# Designing a minibinder for a Reyvirus minor tail protein

The target is the minor tail protein from Reyvirus, or possibly one domain of it: MTDRERLERRVGWALHGIRQSWGWEDSARQVMEALDDLFPEKMEAAAKIANLQAELNSMQHQYQSMKLQLLNRIARDERRRNADN

The starting binder: SKEEAEKRLFDAAVTTMIILYQLPGVSREAIIKLIGVLHKVLEGEIKSADDFKKEMEKVVKEYNLSEDAKKKVDEQAEKFAKHIEAVAAAS

Predicted starting complex, target first:
Amino acid sequence: MTDRERLERRVGWALHGIRQSWGWEDSARQVMEALDDLFPEKMEAAAKIANLQAELNSMQHQYQSMKLQLLNRIARDERRRNADN
Amino acid sequence: SKEEAEKRLFDAAVTTMIILYQLPGVSREAIIKLIGVLHKVLEGEIKSADDFKKEMEKVVKEYNLSEDAKKKVDEQAEKFAKHIEAVAAAS
Repeated sequence: MTDRERLERRVGWALHGIRQSWGWEDSARQVMEALDDLFPEKMEAAAKIANLQAELNSMQHQYQSMKLQLLNRIARDERRRNADN
Repeated sequence: SKEEAEKRLFDAAVTTMIILYQLPGVSREAIIKLIGVLHKVLEGEIKSADDFKKEMEKVVKEYNLSEDAKKKVDEQAEKFAKHIEAVAAAS
């Protein structure tokens, strides 16, 4: 059985789901699952993008934390200099 | 002939789903909605090519697809609409 024939059968099952009790959105998600199985490289790429986005968010958090620490130290040093005068 | 036109419509829908699934820069939810419009045609809720194109355009606008993605969706919608017309003519 070819990959196309397998997808065709899954689409047919999704259509029967609509007619029985599924909403069209749930049936489209069934087809999406079948397409995910046929294109595993797309799922792998999506996972890599999600990981990179999480890493970027983490780095941005670290940058903002370090920036705040630096600003607080500068402010404290300014207060010390002003107090000595 | 109607049976043949309906089989060609189904085959075209599967081909269209494969193409839409692979569109770059289109969110998963947008692809689900586009596939849903194709399902509405296959199950008989949408019977005219014009109504089909209108429903596809609504998804394109709702998800603010890029000009490149919009162009590809419109191209696929035009090709698929010809199959809808063939079924209507055979009925």

All structures and binding effects here are computed rather than measured, and they could be mistaken.

1. Does a candidate with the binder substitutions G36V and H39V grip the target more tightly than the starting design? Seemingly yes, by prediction. In the binder's second helix, G36 only grazes the target, whereas valine rests against target W24 and E25, plausibly filling empty space. V39 touches W24 but gives up histidine's contacts with target I18 and S27. Neither substitution can claim the gain alone. Both enter the template, the best design so far, on which the next candidate is built.

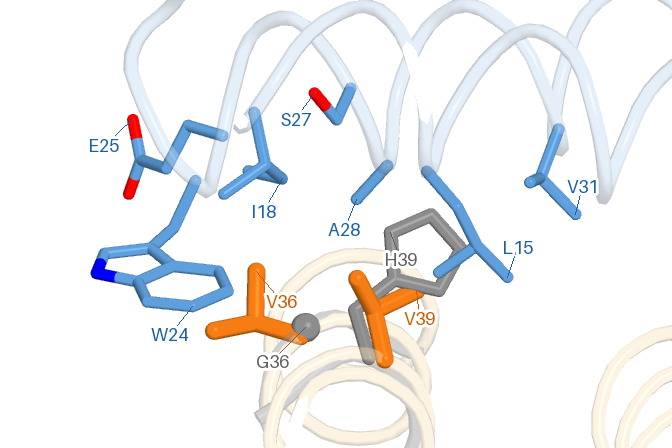
G36V and H39V near target I18, W24, E25 and S27, with old side chains gray, new ones orange and target residues blue. The close-ups each come from a single predicted structure, whose polar contacts are dashed; only those that persist from model to model count as bonds in the text.

2. Is there any binding benefit from D11Q with Y21F? None; the pair is a large predicted liability, and the template stays. In the first helix, binder D11 makes a backbone hydrogen bond with target R4. Y21 lies against target M32, L35, F39 and K42 and hydrogen-bonds to D36, which phenylalanine has no hydroxyl to do. The candidate has no reliable placement, so its contacts are unknown.

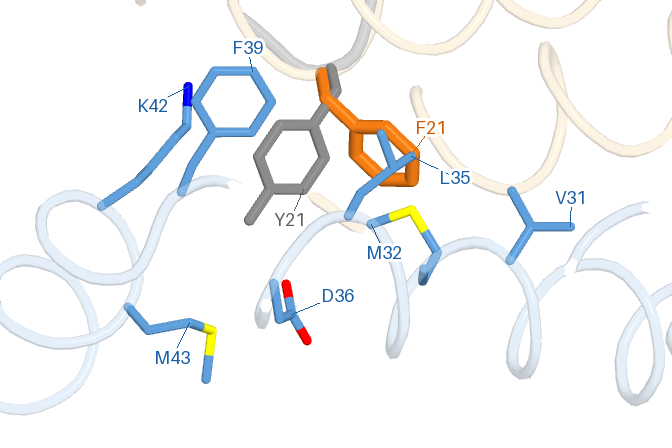
Y21F, laid onto the template's pose, near target M32, L35, D36, F39 and K42.

3. Is it true that R28P, I32A and E43A would leave binding unaffected? No, predicted binding drops sharply. The template's R28 forms a salt bridge with target D36, its I32 covers target R29 and M32, and its E43 pairs with target R19. Proline can disrupt a helix and the alanines shorten the reach, but with no trustworthy complex to inspect, these remain possible causes.

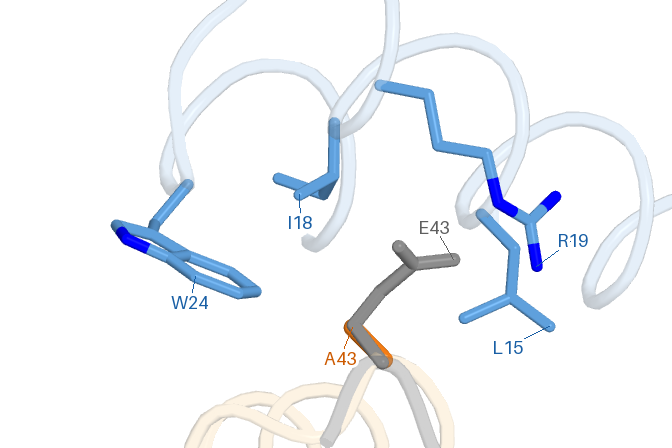
E43A near target L15, I18, R19 and W24.

4. Is the candidate with V39H, F52Y and K61E a stronger binder than the template? Yes, it is predicted to be stronger. V39 touches only target W24, while the restored histidine also reaches L15, I18, S27 and A28. Binder E29 regains a salt bridge with target R29. Positions 52 and 61, in the third helix, have no lasting target contact before or after. The ring's broader fit is a likely explanation, though it is not tested alone. All three substitutions join the template.

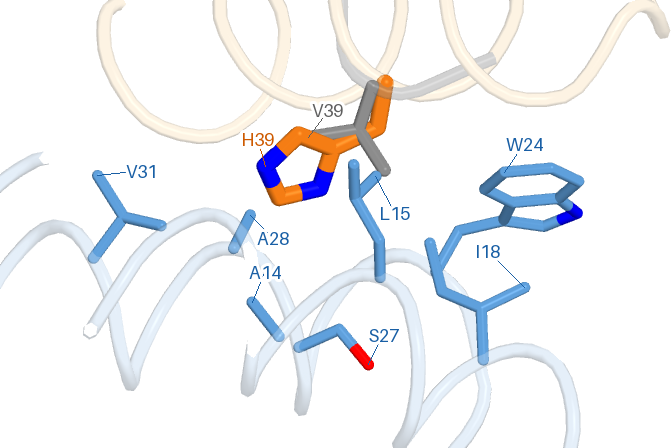
V39H among target L15, I18, W24, S27 and A28.

5. In which direction does binding move with Y21E, I32D and H39L? Steeply downward, according to the prediction. The candidate finds no dependable position on the target. Binder Y21 and I32 both lie against target M32, and acids would be poor partners for that greasy side chain. E21 could also repel target D36. The leucine's effect at binder position 39 cannot be separated out.

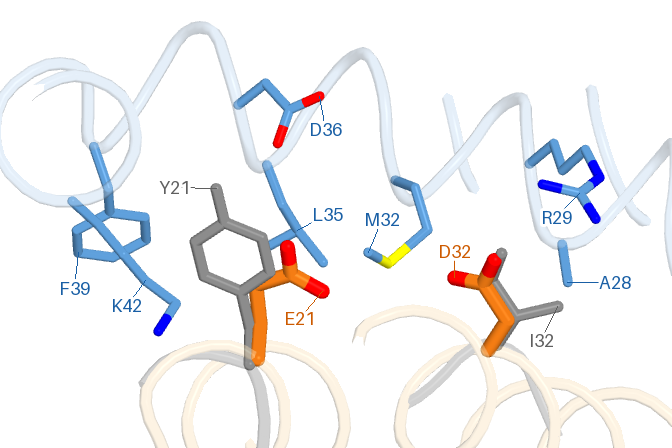
Y21E and I32D, laid onto the template's pose, near target R29, M32, D36 and F39.

6. Which binds more tightly, the template or a candidate with I18V, E29R and E43D? The template, by a wide predicted margin. Shortened to valine, binder residue 18 keeps target F39 but loses L7. The arginine at binder 29 pairs with target E25 but sits near the like-charged target R29, its former partner. Binder D43 keeps only target W24, losing L15, I18 and the R19 salt bridge. Lost nonpolar contact may be a large part of the cost.

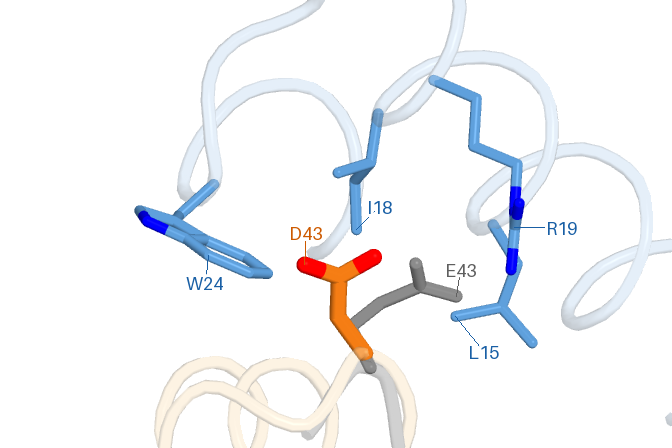
E43D near target L15, I18, R19 and W24.

7. Do I32F and K40N give a firmer hold on the target? Seemingly not; the modelled grip loosens greatly. Binder F32 keeps target R29 and M32 and adds A28, while N40 touches target W24 as lysine does. Elsewhere, binder M17 loses target V11, E29 loses its salt bridge, and K33 leaves target E25. The bulky ring may shift the helices, but the local contacts alone do not explain the drop.

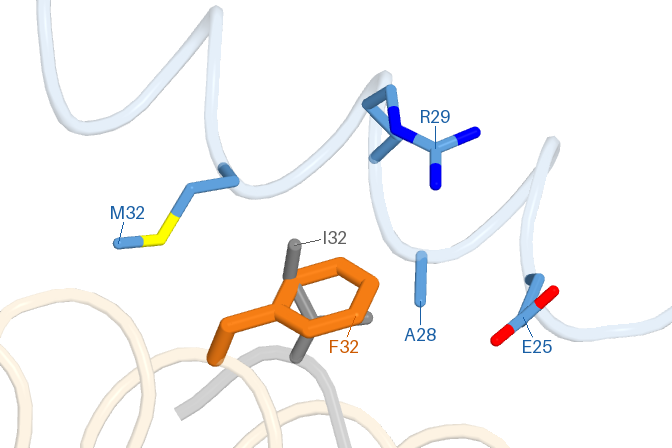
I32F near target E25, A28, R29 and M32.

8. Does binding benefit from F10Y, I35K and K40L? No, together they are a heavy predicted liability. In the template, F10 meets target E8, V11 and L15, I35 meets A28, V31 and M32, and K40 meets W24. The candidate cannot be placed with confidence. Putting lysine's charge into the nonpolar patch under binder I35 is the chemical suspect, though the other substitutions may contribute.

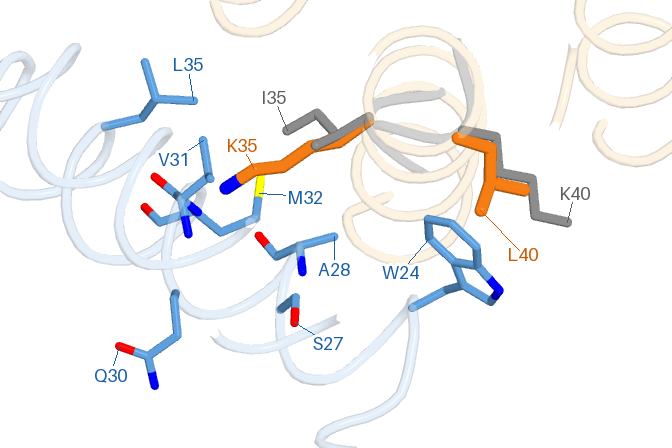
I35K and K40L, laid onto the template's pose, near target W24, A28, V31 and M32.

9. Would H39L and K40V leave binding unaffected? Yes, essentially unaffected in the prediction. Binder L39 touches the same target residues as histidine: L15, I18, W24, S27 and A28. V40 stays against target W24. This suggests that position 39 depends more on filling space than on histidine's polar atoms, and that position 40 can do without its charge. The template keeps H39 and K40.

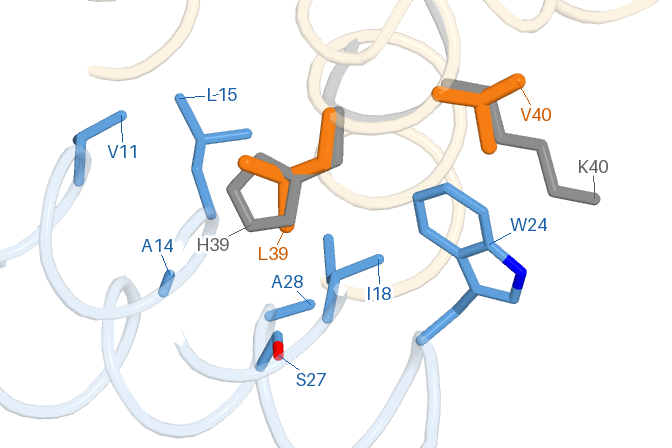
H39L and K40V near target L15, I18, W24, S27 and A28.

10. Does E43I make a stronger binder than the template? Yes, the computed binding is stronger. At the end of the second helix, binder E43 forms a salt bridge with target R19 but also lies against the largely nonpolar L15, I18 and W24. Isoleucine gives up the bridge while touching all of these residues, R19 included. A hydrophobic side chain apparently suits this patch well enough to outweigh the lost charge pair. E43I enters the template.

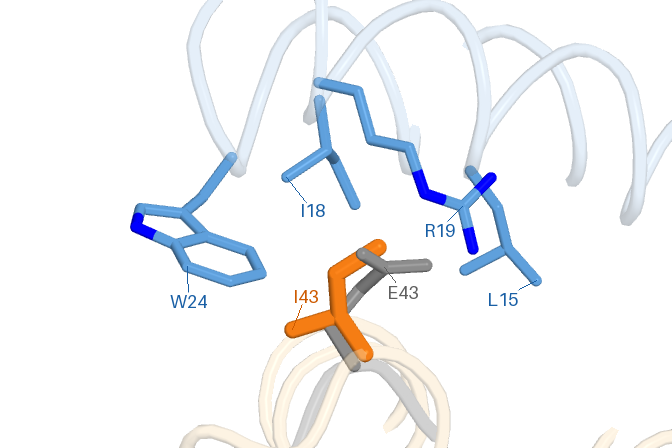
E43I against target L15, I18, R19 and W24.

11. Which way does F10R move binding? Downward; predicted binding deteriorates. Binder F10 rests on target E8 and V11. Arginine might seem a natural partner for E8, yet it makes no persistent contact with the target. The likely cost is the ring's nonpolar contact, with no salt bridge to replace it.

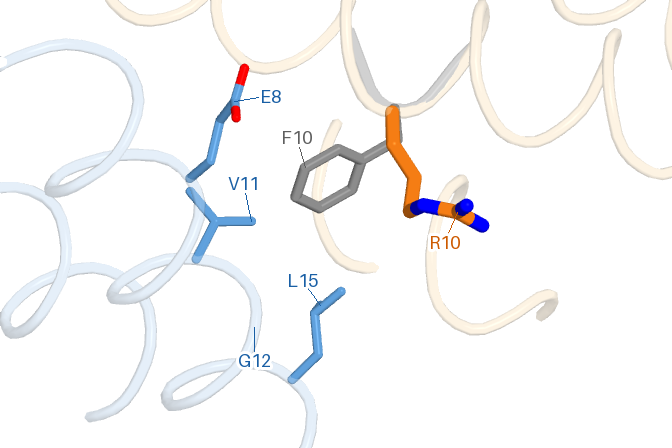
F10R near target E8, V11, G12 and L15.

12. Which holds more tightly, a candidate with Y21G and I31L or the template? The template is predicted to be far tighter. Glycine removes the whole side chain that spans target M32, L35, F39 and K42, and it tends to destabilize helices. I31L more gently reshapes another binder residue touching target M32. No credible arrangement emerges for the candidate, and the missing ring is the likelier cause.

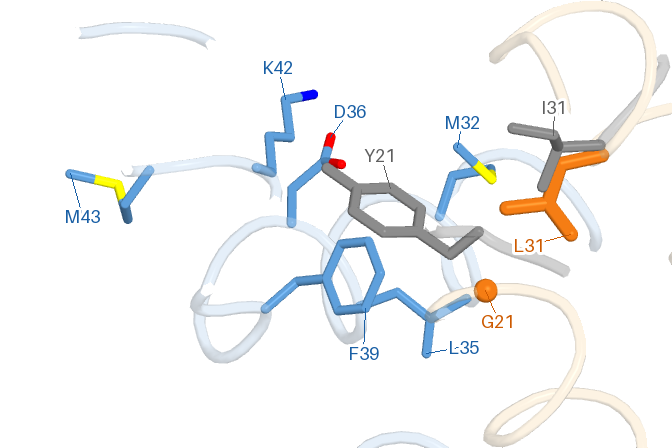
Y21G and I31L near target M32, L35, D36, F39 and K42.

13. Does the candidate with Y21F, I32L and I35E cling to the target more tightly? Seemingly not; its predicted grip is much looser. Binder F21 keeps tyrosine's neighbors but loses the hydrogen bond to target D36. L32 keeps isoleucine's contacts and adds target A28. E35 loses A28 and leaves a charged side chain against target M32. Both the missing hydroxyl and the poorly matched acid could matter.

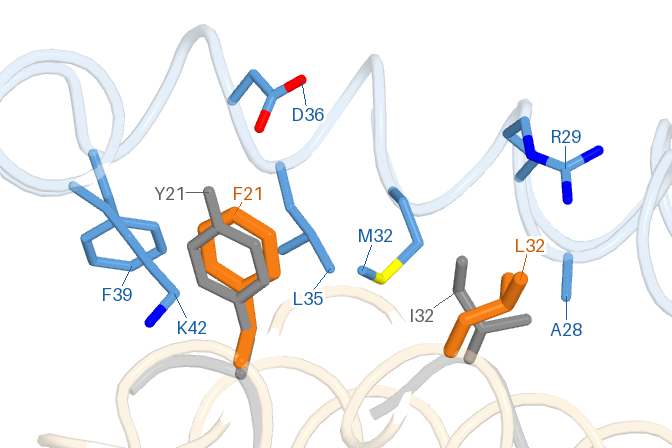
Y21F and I32L near target A28, R29, M32, D36 and F39.

14. Do D11N, Q22F and K40E bring any benefit? None; the predicted penalty is large. The template's D11 sits by target R4 and the like-charged E8, Q22 touches target F39, and K40 touches W24. Removing a repulsion and offering F39 an aromatic partner sound favorable, yet the candidate has no reliable docking position. The earlier contacts do not explain why.

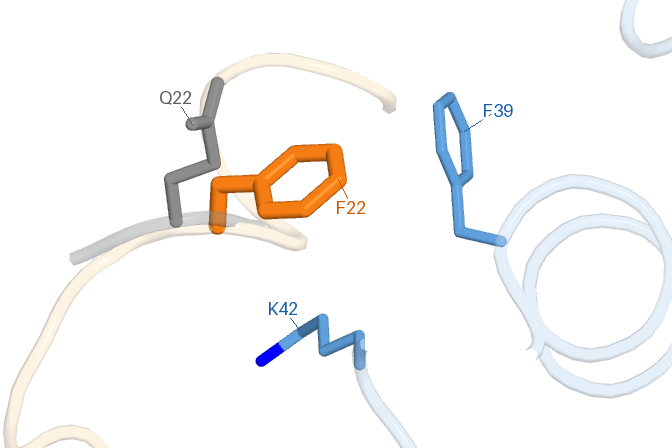
Q22F near target F39 and K42.

15. Is binding unchanged by F10N, I32L and L42K? No, it is expected to fall a long way. Binder F10 covers target V11 and L42 covers target L15, so asparagine and lysine put polar groups at nonpolar contacts. I32L is a milder change beside target M32. The candidate's placement is too uncertain to confirm any explanation.

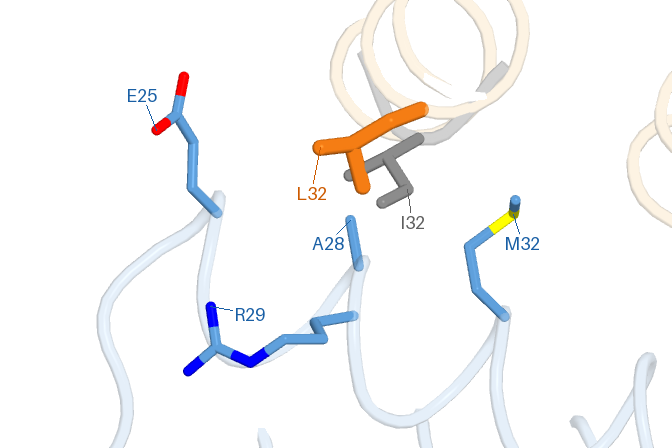
I32L near target E25, A28, R29 and M32.

16. Is the Y21A candidate a stronger binder than the template? No, it is predicted to be far weaker. Alanine suits a helix, but it cannot match the ring's reach across target M32, L35, F39 and K42 or the hydrogen bond to D36. This substitution alone leaves the binder without a convincing placement, which points to Y21 as an anchor.

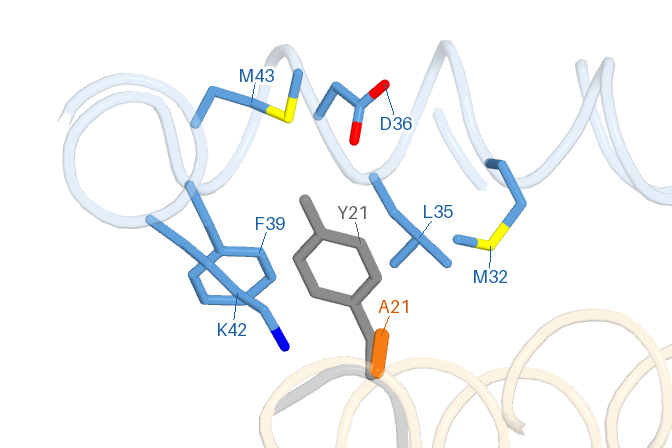
Y21A, laid onto the template's pose, near target M32, L35, D36, F39 and K42.

17. In which direction do I18A, I43A and K79Q take binding? Strongly downward in the prediction. Binder A18 keeps target F39 but loses L7, and A43 keeps W24 but loses target L15, I18 and R19. Position 79, in the fourth helix, has no stable target contact either way. As in candidate 6, shortening binder residues 18 and 43 together probably leaves nonpolar surface uncovered.

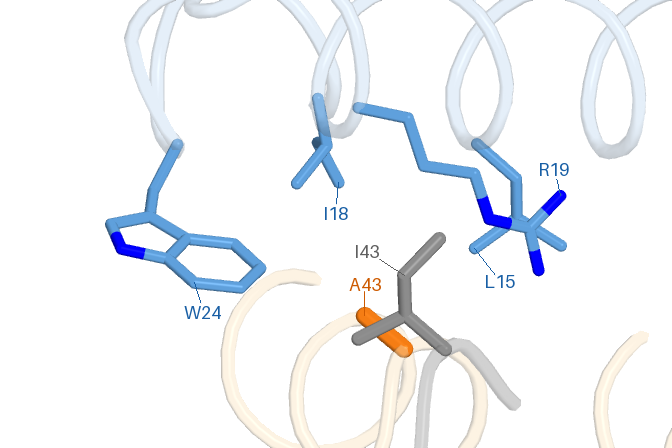
I43A near target L15, I18, R19 and W24.

18. Between the template and a candidate with R28P and I35A, which binds more tightly? The template, by a large computed margin. Proline removes binder R28's salt bridge with target D36 and may distort the second helix. Alanine offers less surface than I35 to target A28 and M32. The candidate's position is unresolved, and the substitutions' separate costs are unknown.

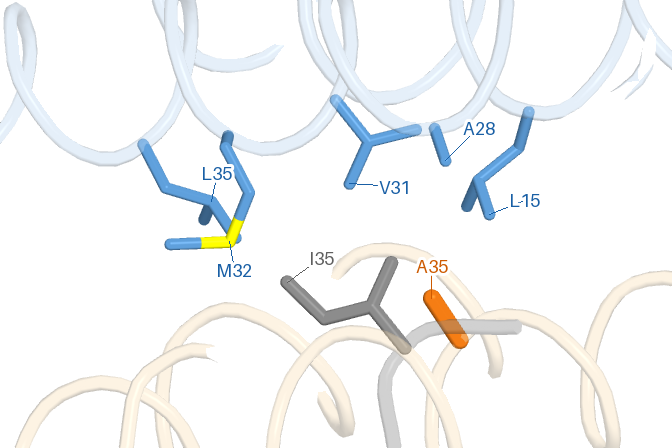
I35A near target A28, V31, M32 and L35.

The best design is candidate 10, which carries G36V, E43I, F52Y and K61E and is predicted to bind far better than the start, with a confidently modelled interface: SKEEAEKRLFDAAVTTMIILYQLPGVSREAIIKLIVVLHKVLIGEIKSADDYKKEMEKVVEEYNLSEDAKKKVDEQAEKFAKHIEAVAAAS

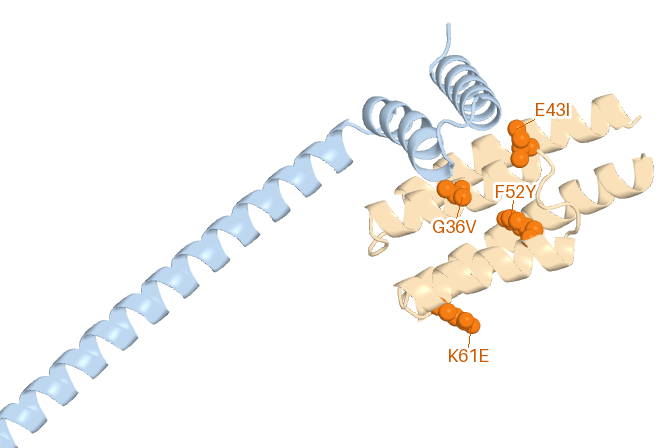
The final complex, with the target pale blue, the binder pale orange and side chains that differ from the start as orange spheres.

For this target, the predictions favor a largely nonpolar face across the binder's first two helices. The clearest single-substitution evidence supports tyrosine at binder 21, beside target M32, D36 and F39; phenylalanine at 10, on target E8 and V11; and isoleucine at 43, on target L15, I18 and W24.

Evidence from combined substitutions favors valine at binder 36, against target W24, and a space-filling histidine or leucine at 39. It also supports keeping isoleucine at 18, by target L7 and F39, and at 32 and 35, around target M32. The best model retains salt bridges from binder R28, E29 and K33 to target D36, R29 and E25, respectively. Binder position 40 appears to accept lysine or valine.

The predictions argue against shrinking the anchoring side chains, placing proline at binder 28, or putting charges on the nonpolar patches, even when an oppositely charged target residue lies nearby.